# Case Study: A Helical Minibinder Against a Transposase Family Protein

The target is a transposase family protein from Lactobacillaceae; the sequence shown may be a single domain of it. The binder is a 91-residue minibinder.

Target sequence: MDDSIKDALGITDTRVTFDEKFKQTHSEEITPKGVAYVWNLKLSYPMNCPNCKKRMNYNGTKTVIHQAIPTGTKLNFFRIRKQKYLCKYCGNTEIAMLKDVTALYSFSLTPDQQEANH

Starting binder sequence: SEEMRNIELGWMLLNEYGGLSSVDAMEALVGKYDKKSGKKLKRMVEAGVSDDEIDKFFDKLIKKFKNDPRARRRFRALRAYVKLYMRLKRQ

The two are predicted to dock like this:
């Protein structure tokens, strides 16, 4: 991921990359806040189980959305495909966690929304 | 507000179909439950139909899935997002 683009978007976590699943790094989309750029990002890194200390297996992904800092008058959002993990030894599960997020807002789902989104 | 929560959830549901256009994602999400309805929604959105026609479409869909509370919640959310999408596309 280009460091100047990371700086412009306020991304300090070096493990964040553009998501190869998408043909383009961003798209102009209609969001709840209006028309915005949505940046297609991925967060995945090797993780050891906090209980067993052994390397965890990758176990699918979960997509999350964060509102990013605007660039001029343009709204920006991050669409982040976060790695999920499973420890095959104890069954513990984890999800990749962003470091030092500078985004101003995130969409927090109510329990009702979480159940529907499940 | 309730409307904003619906729009947010609707948009979040479509993000599971990242890589597709918004309209193709709408078709895919509804099509998971009923392929014919998914195709119809895509045609309606592309044609720029009225909010009333969108409401009638989703009312029928929600009634069809009355025994699936999760599907009904998803359809209420998607309805709100589709109306926003069409309103902003008309600008």
């Amino acid at each position: 991921m280009d460091d100047s683009i990371k700086d412009a978007l306020g991304i300090t976590d070096t493990r964040v990359t553009f998501d190869e699943k998408f043909k383009q790094t961003h798209s102009e989309e209609i969001t709840p806040k209006g028309v915005a750029y949505v940046w297609n990002l991925k967060l995945s890194y090797p993780m050891n189980c906090p209980n067993c200390k052994k390397r965890m297996n990758y176990n699918g992904t979960k997509t999350v959305i964060h509102q990013a800092i605007p660039t001029g008058t343009k709204l920006n959002f991050f669409r982040i495909r976060k790695q999920k993990y499973l420890c095959k030894y104890c069954g513990n599960t984890e999800i990749a966690m962003l470091k030092d997020v500078t985004a101003l807002y995130s969409f927090s789902l109510t329990p009702d929304q979480q159940e529907a989104n499940h | 507000s309730e409307e904003m929560r619906n729009i947010e959830l609707g948009w979040m549901l479509l993000n599971e179909y990242g890589g597709l256009s918004s309209v193709d994602a709408m078709e895919a999400l509804v099509g998971k439950y009923d392929k014919k309805s998914g195709k119809k929604l895509k045609r309606m959105v592309e044609a720029g139909v009225s909010d009333d026609e969108i409401d009638k479409f989703f009312d029928k869909l929600i009634k069809k899935f009355k025994n699936d509370p999760r599907a009904r919640r998803r359809f209420r959310a998607l309805r709100a997002y589709v109306k926003l999408y069409m309103r902003l596309k008309r600008q």

Two binder helices form the starting interface. Helix 1 places Trp11 among the target's Thr31, Pro32, Ile65, Phe77 and Phe107, a largely nonpolar patch. Nearby, the binder's Ile7 and Glu8 lie against the target's Pro32, and its Asn15 hydrogen-bonds to the target's Arg79. Helix 5 reaches two separate areas. Its Arg70, Arg73 and Arg74 meet the target's C-terminal helix around Asp112 and Ala116, while its Tyr81, Leu84, Tyr85, Leu88 and Lys89 gather around the target's Ile30. Both the structures and the outcomes below are computed, not measured: each effect is a structure prediction model's judgment of the interface, without experimental confirmation.

1. Introducing Ile7→Phe/Trp11→Tyr/Tyr81→Val/Lys89→Trp will leave predicted binding to the target about the same, so the starting design remains the current lead. The model reaches this level through a different pose. The binder's Trp11 gives up the target's Thr31, Pro32, Ile65 and Phe107; Tyr11 keeps Phe77 and adds Gln67 and Leu75. Phe7 spreads over the target's Thr31, Pro32, Lys33 and Leu75. On helix 5, Val81 loses the hydrogen bond to Ile30's backbone, while Trp89 gains one to Thr63's backbone. The new aromatic contacts plausibly offset the lost ones, but the four mutations cannot be separated.

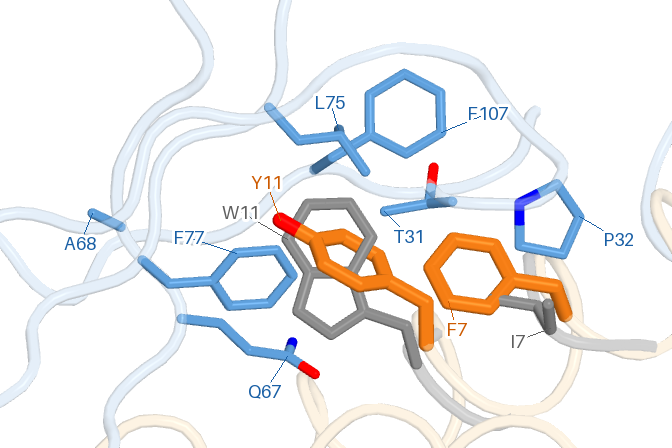
Ile7→Phe and Trp11→Tyr near the target's Thr31, Pro32, Gln67, Leu75, Phe77 and Phe107, with old side chains gray, new ones orange and target residues blue; the old binder is laid onto the new pose. Here and below, any dashes link polar atoms that lie close in one sampled model; the description keeps to bonds found in a majority of the models.

2. In simulations of the complex, the Glu16→Asp/Arg73→Ile/Leu84→Glu/Leu88→Ser candidate is predicted to bind less favorably than the current lead, which is kept. Arg73 on helix 5 forms a salt bridge with the target's Asp112. Ile73 still rests against Asp112 and Ala116, but an uncharged side chain cannot keep that salt bridge, a likely part of the cost. Further along the helix, Glu84 makes only marginal contact with the target's Ile30, where Leu84 packs. Ser88 keeps its contact there, and Asp16, like Glu16, sits at the edge of the target's Thr63. The shares of the four mutations remain unknown.

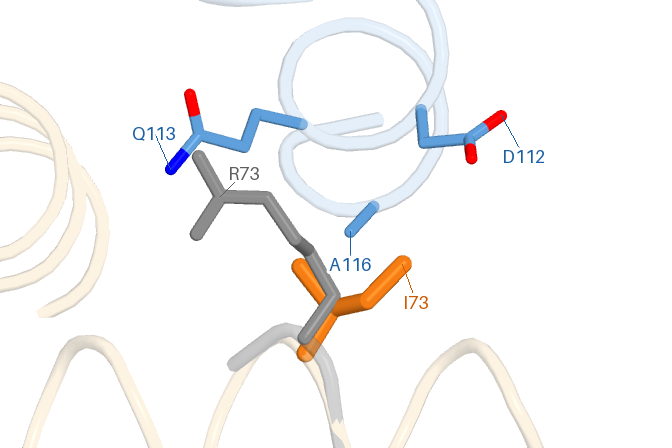
Arg73→Ile beside the target's Asp112, Gln113 and Ala116.

3. Glu8→Phe/Asn15→Met/Tyr81→Met/Tyr85→Ser greatly weakens predicted binding to the target, and the current lead stands. In that lead, Asn15 on helix 1 packs against the target's Ile65 and Arg79 and hydrogen-bonds to Arg79, while Tyr81 hydrogen-bonds to Ile30's backbone. Glu8 touches the target's Pro32 and Phe107, and Tyr85 covers Ile30. The model finds no trustworthy arrangement for the new candidate, so its contacts cannot be read. Methionine cannot replace the hydrogen bonds of Asn15 or Tyr81, which may contribute, but no single mutation can be blamed.

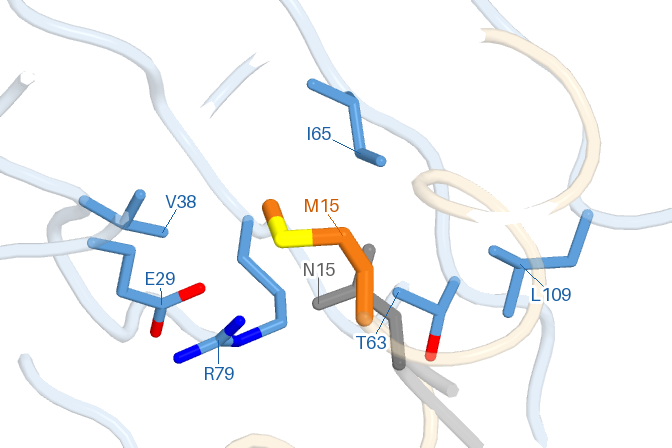
Asn15→Met in the region of the target's Glu29, Val38, Thr63, Ile65, Arg79 and Leu109.

4. Introducing Glu16→Gln will raise predicted binding to the target, and the candidate becomes the current lead. Position 16 lies on helix 1, one turn beyond the binder's Met12. Glu16 only grazes the target's Thr63; Gln16 packs against it and its side chain hydrogen-bonds to Thr63's backbone. The mutation removes a negative charge while keeping a side chain of similar size, and the neutral amide appears to suit this spot better. Because nothing else changes, the predicted gain belongs to this mutation alone.

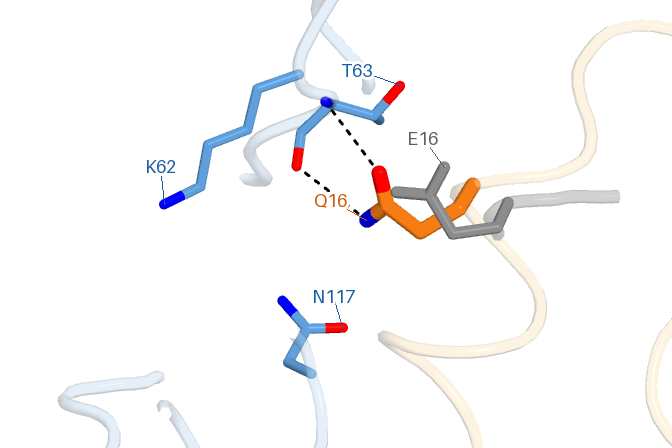
Glu16→Gln beside the target's Lys62, Thr63 and Asn117.

5. In simulations of the complex, the Trp11→Gly/Gln16→Arg/Leu84→Phe/Tyr85→Arg candidate is predicted to bind far less favorably than the current lead, which is retained. Trp11 is the broadest nonpolar contact of helix 1, touching the target's Thr31, Pro32, Ile65, Phe77 and Phe107. Glycine has no side chain with which to fill that space, a probable source of much of the loss. The candidate also replaces Gln16, which holds Thr63, and both Leu84 and Tyr85, which pack against the target's Ile30. With no dependable pose predicted, the individual effects stay unresolved.

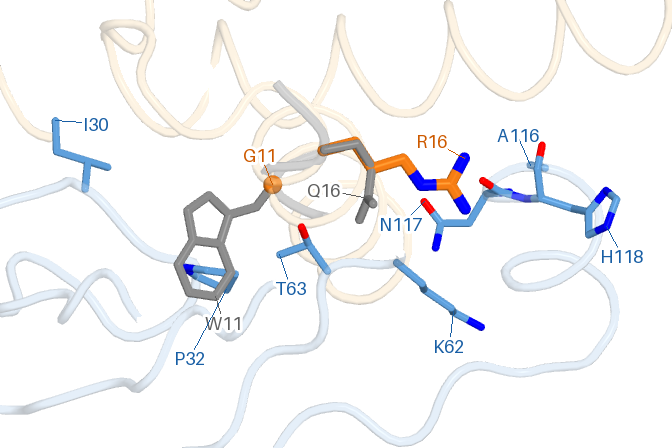
Trp11→Gly and Gln16→Arg near the target's Ile30, Pro32, Lys62, Thr63 and Asn117, with the candidate laid onto the earlier design's pose.

6. Met12→Ile weakens predicted binding to the target, leaving the current lead in place. Position 12 is on helix 1, where Met12 packs against the target's Ile65 and Leu109. Ile12 keeps Leu109 but exchanges Ile65 for Phe107. The neighbors shift as well: the binder's Leu9 loses the target's Asn117, and Trp11 loses Phe107. Both side chains are nonpolar, so polarity is not the issue; the branched, shorter isoleucine probably fits this space less well than the long, flexible methionine.

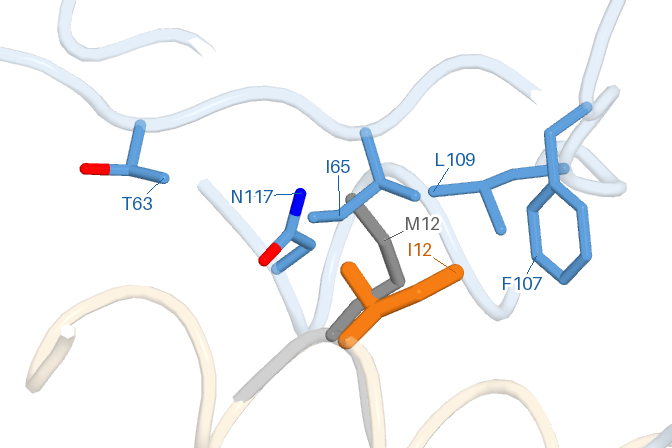
Met12→Ile near the target's Ile65, Phe107, Leu109 and Asn117.

7. Introducing Arg5→Met/Glu8→Asp/Gln16→Met/Arg74→Phe will sharply lower predicted binding to the target, so the current lead is unchanged. Before mutation, Gln16 hydrogen-bonds to the backbone of the target's Thr63, and Arg74 on helix 5 does the same with Ala116 and His118. Neither methionine nor phenylalanine has a side chain able to form such bonds, a reasonable partial explanation. Arg5 also packs against the target's Thr110, and Glu8 against Pro32 and Phe107. The model gives no reliable pose for the candidate, and the four effects remain mixed.

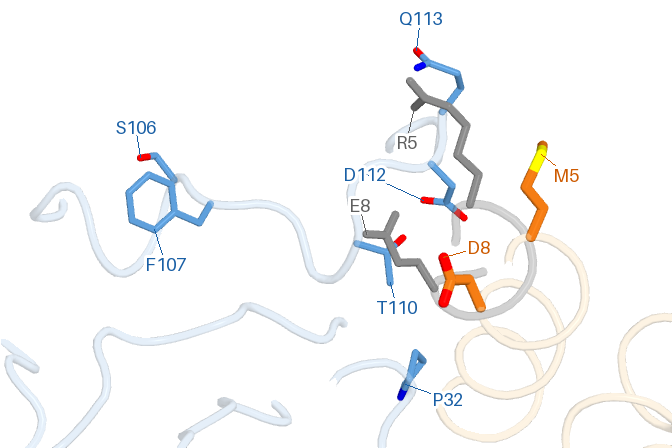
Arg5→Met and Glu8→Asp near the target's Pro32, Phe107, Thr110 and Gln113.

8. In simulations of the complex, the Asn15→Leu/Tyr81→Val candidate is predicted to bind far less favorably than the current lead, which is not replaced. Asn15 faces the target's Ile65 and Arg79 from helix 1, with a hydrogen bond to Arg79. Tyr81, on helix 5, packs against Ile30 and hydrogen-bonds to its backbone. Leucine and valine are nonpolar and can supply neither bond, which may explain part of the loss. The predicted pose is too uncertain to show what replaces them, or which mutation matters more.

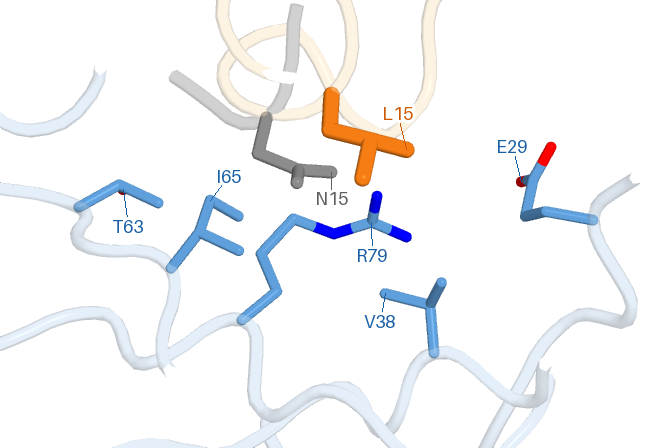
Asn15→Leu near the target's Glu29, Val38, Thr63, Ile65 and Arg79.

9. Leu13→Gln greatly weakens predicted binding to the target, and the current lead continues. On helix 1, Leu13 packs against Asn117 in the target's C-terminal helix; Gln13 makes no lasting contact. The disturbance spreads to nearby binder residues. Arg5 loses its backbone hydrogen bond to the target's Gln113, and Leu9 loses Ala116 and Asn117. This is a single mutation, so the predicted loss is its own. Replacing a nonpolar side chain with a polar one is the likely cause.

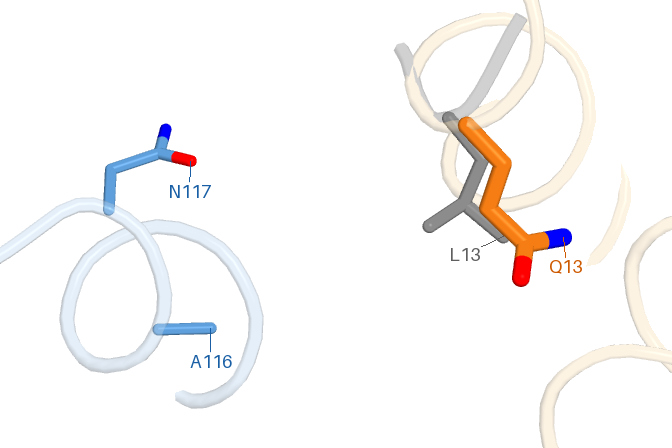
Leu13→Gln beside the target's Ala116 and Asn117.

10. Introducing Met12→Phe/Leu13→Tyr/Gln16→Met/Gly18→Ala will lower predicted binding to the target, so the current lead is kept. The pose shifts. Phe12 retains the target's Ile65 and Leu109, but Tyr13 trades packing on Asn117 for a hydrogen bond to Glu115. Met16 loses all steady contact with Thr63, as might be expected of a side chain that cannot hydrogen-bond there. Ala18, in the loop after helix 1, packs against the target's Phe22 and Arg79, and Trp11 gains a hydrogen bond to Glu29. These gains do not make up for the losses, which include Arg5's bond to Gln113.

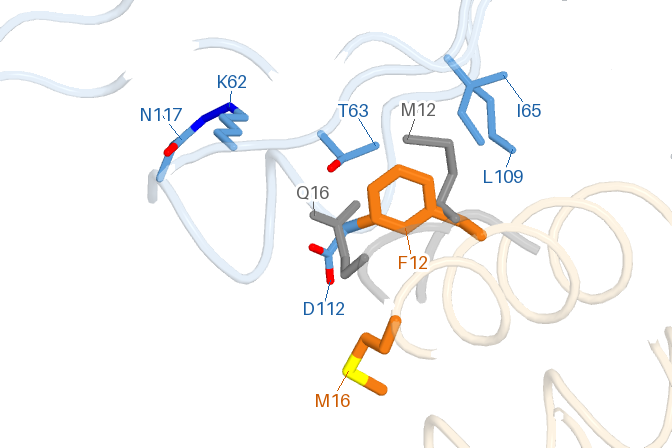
Met12→Phe and Gln16→Met near the target's Lys62, Thr63, Ile65, Leu109 and Asn117.

11. In simulations of the complex, the Trp11→Ser/Gln16→Asn candidate is predicted to bind far less favorably than the current lead, which remains. Trp11 covers the target's Thr31, Pro32, Ile65, Phe77 and Phe107, and a small, polar serine cannot cover the same nonpolar surface. That probably accounts for part of the damage. Asn16 retains an amide but is shorter than Gln16, which holds Thr63's backbone. Since the two mutations come together and no dependable pose emerges, the penalty for shortening position 16 cannot be isolated.

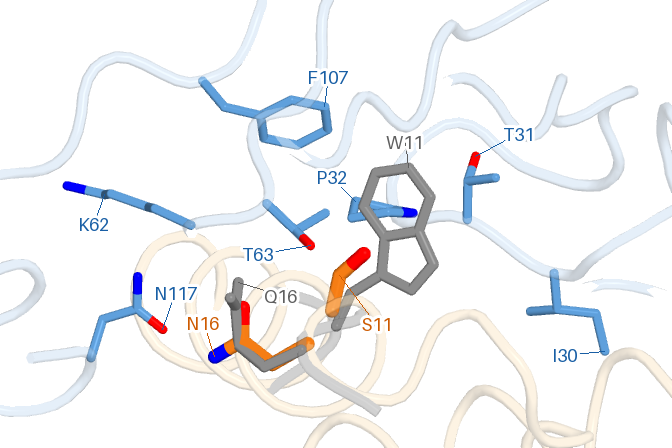
Trp11→Ser and Gln16→Asn near the target's Thr31, Pro32, Lys62, Thr63 and Phe107, with the candidate laid onto the earlier design's pose.

12. Leu84→Met greatly weakens predicted binding to the target, and the current lead is untouched. Position 84 sits on helix 5 beside the strand and loop formed by the target's Ile30, Thr31 and Pro32. Leu84 packs against Ile30, whereas Met84 packs against Pro32 instead. Both side chains are nonpolar and similar in bulk, and no other contact changes notably. The exchange of one neighbor for another does not explain so large a predicted loss.

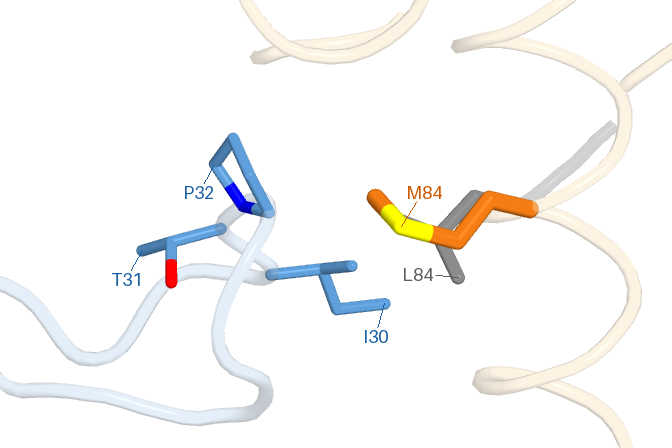
Leu84→Met beside the target's Ile30, Thr31 and Pro32.

13. Introducing Met4→Gln/Tyr81→Phe/Leu84→His/Leu88→Val will raise predicted binding to the target, and all four mutations enter the new current lead. The clearest change is at position 84 on helix 5: His84 packs against the target's Pro32, and its side chain hydrogen-bonds to Thr31's backbone, a polar contact unavailable to leucine. Phe81 gives up Tyr81's bond to Ile30's backbone for light contact with Ile30, Thr31 and Pro32. Val88 still packs on Ile30, and Gln4 stays at the margin of Pro32. His84 is a plausible contributor, but the gain belongs to the group.

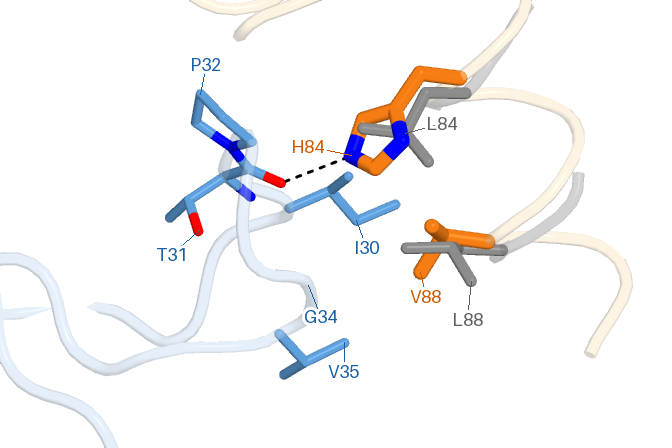
Leu84→His and Leu88→Val near the target's Ile30, Thr31, Pro32, Gly34 and Val35.

14. In simulations of the complex, the Phe81→Gln candidate is predicted to bind less favorably than the current lead, which is preserved. Phe81 lies lightly across the target's Ile30, Thr31 and Pro32; Gln81 reaches only the edge of Ile30. On helix 1, Leu9 recovers the target's Asn117, but Met12 loses Ile65 and Leu13 loses Asn117. The polar amide is probably a poorer match than an aromatic ring for this mostly nonpolar corner. As the only mutation, it owns the predicted loss.

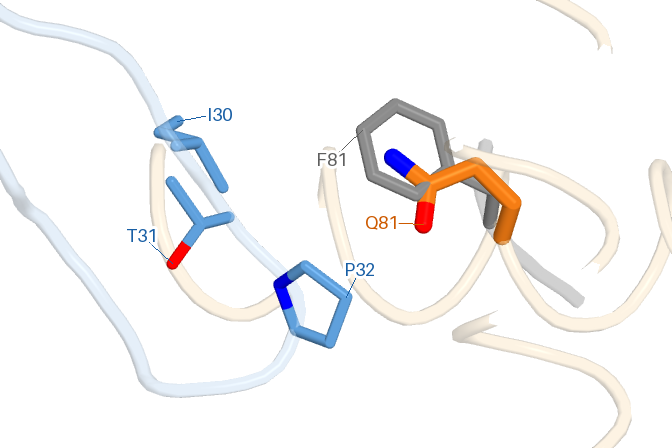
Phe81→Gln beside the target's Ile30, Thr31 and Pro32.

15. Tyr85→His leaves predicted binding to the target about the same, so the current lead keeps Tyr85. This helix 5 position packs against the target's Ile30 with either side chain, and no other contact changes notably. Both residues are aromatic, which may be why the exchange is tolerated. The result separates position 85 from its earlier, more disruptive company: here, at least, a moderate change in ring size and chemistry appears neutral.

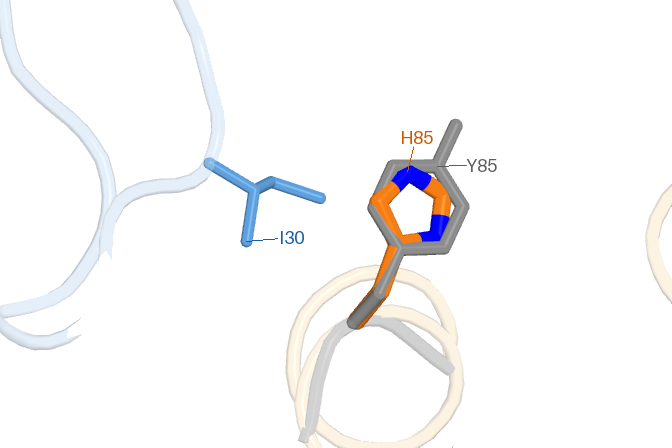
Tyr85→His beside the target's Ile30.

16. Introducing Ile7→Val/Phe81→Tyr will lower predicted binding to the target, and the current lead holds. Tyr81 regains its side-chain hydrogen bond to Ile30's backbone, yet this does not rescue the candidate. Val7 still packs on the target's Pro32, though it is smaller than Ile7. Elsewhere on helix 1, Leu13 loses Asn117, and Gln16 loses both its packing and its hydrogen bond at Thr63. Those losses fit the weaker prediction, but do not show which mutation causes them.

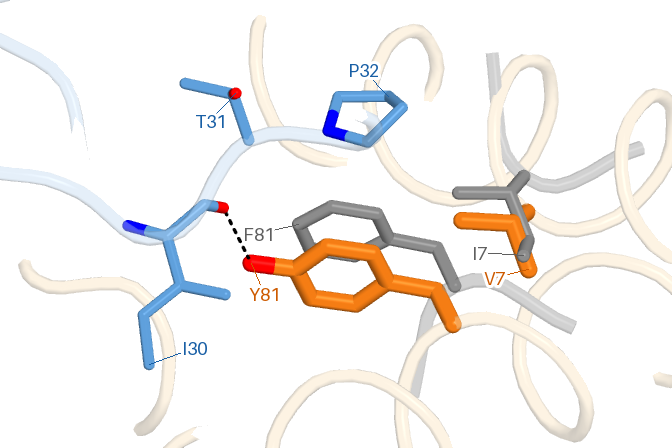
Ile7→Val and Phe81→Tyr near the target's Ile30, Thr31 and Pro32.

17. In simulations of the complex, the Gly18→Pro/Ser21→Thr candidate is predicted to bind more favorably than the current lead and takes its place. Both positions lie in the loop after helix 1. Gly18 merely skirts the target's Lys21 and Phe22, while Pro18 packs against both and adds Arg81. Proline's side chain offers surface that glycine lacks, a likely reason for the new contacts. Neither Ser21 nor Thr21 touches the target steadily. The visible change is therefore at position 18, although an indirect contribution from Thr21 cannot be excluded.

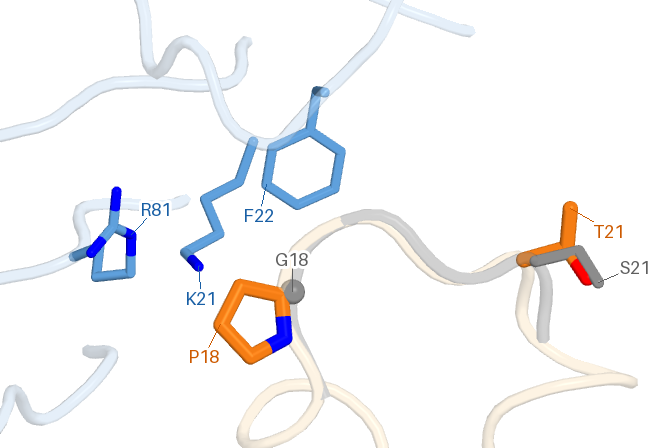
Gly18→Pro and Ser21→Thr near the target's Lys21, Phe22 and Arg81.

18. Gln4→Thr/Leu13→Ile/Phe81→Tyr/Val88→Ser weakens predicted binding to the target, so the current lead survives. Ile13 still packs on the target's Asn117, Ser88 still touches Ile30, and Tyr81 again hydrogen-bonds to Ile30's backbone. Met12 and Lys89 even gain contacts, with Leu109 and Ile30 respectively. Against this, Thr4 leaves the margin of Pro32, and Arg74 loses its bond to His118's backbone. These modest contact losses only partly explain the result, and the four mutations cannot be ranked.

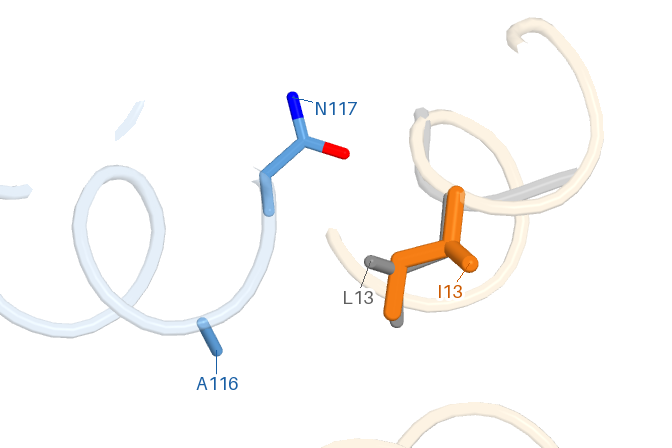
Leu13→Ile beside the target's Ala116 and Asn117.

19. Introducing Asn6→Val/Pro18→Phe/Arg70→Met/Arg74→Asp will sharply lower predicted binding to the target, and the current lead stays. Arg70 and Arg74 on helix 5 hydrogen-bond to backbones in the target's C-terminal segment: Arg70 to Glu115 and His118, Arg74 to Ala116 and His118. Met70 only packs on Ala116, and Asp74 scarcely reaches it. Losing these two long, positively charged side chains probably accounts for much of the predicted loss. Phe18 keeps Arg81 but drops Lys21 and Phe22, while position 6 has no steady contact either way. A new bond from Gln4 to Pro32's backbone does not compensate.

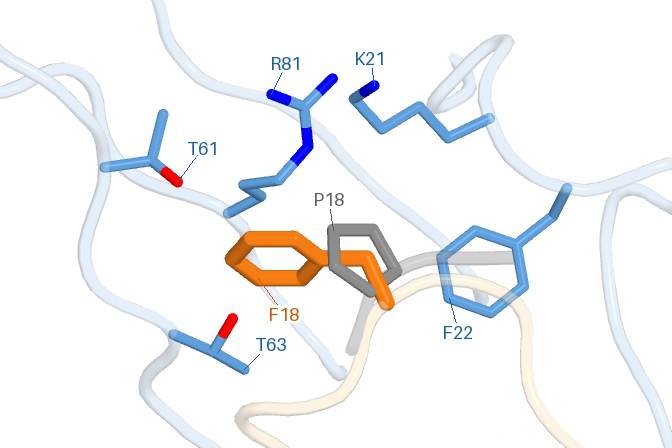
Pro18→Phe near the target's Lys21, Phe22, Thr61, Thr63 and Arg81.

The best design overall is therefore the lead established by Gly18→Pro/Ser21→Thr. It also carries Glu16→Gln and Met4→Gln/Tyr81→Phe/Leu84→His/Leu88→Val, and is predicted to bind far more favorably than the starting design.

Final binder sequence: SEEQRNIELGWMLLNQYPGLTSVDAMEALVGKYDKKSGKKLKRMVEAGVSDDEIDKFFDKLIKKFKNDPRARRRFRALRAFVKHYMRVKRQ

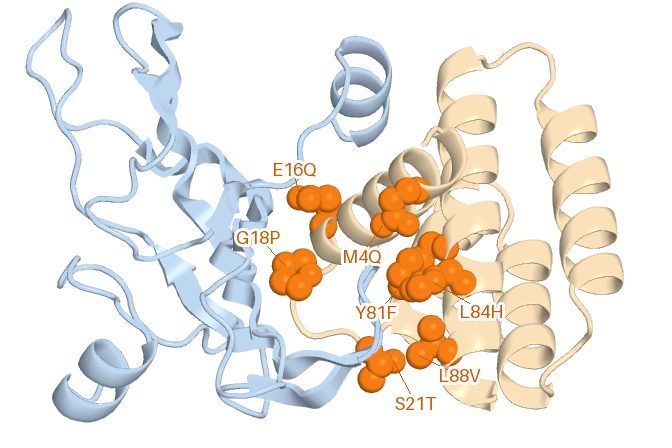
The whole final complex, with the target pale blue, the binder pale orange and the side chains that differ from the start shown as orange spheres.

What does this target want from a binder? The predictions favor a nonpolar face on helix 1, with a broad aromatic at position 11 against the target's Pro32, Ile65, Phe77 and Phe107. Tyrosine is tolerated there only in a different pose and alongside other changes; glycine and serine appear only in failing combinations. Methionine suits position 12 better than isoleucine, and position 13 should stay nonpolar, since glutamine alone is predicted to be very costly. At position 16, a neutral glutamine that can hold Thr63's backbone is the best-supported choice. Asn15, with its bond to Arg79, is also worth keeping, though its replacements were never tested alone.

On helix 5, the predictions favor long, positively charged side chains at positions 70, 73 and 74 to engage the target's C-terminal segment, with the caution that every replacement there came in company. Near Ile30, Thr31 and Pro32, histidine at 84 and phenylalanine at 81 belong to a successful group; methionine at 84 and glutamine at 81 are each predicted to be unfavorable alone. Position 85 accepts tyrosine or histidine. In the loop, compact proline at 18 looks promising beside Lys21 and Phe22, though it arrived with Thr21. Above all, avoid stripping nonpolar bulk from helix 1 or hydrogen-bonding side chains from positions that use them, and do not assume that one regained hydrogen bond, as with Tyr81, will improve the whole interface.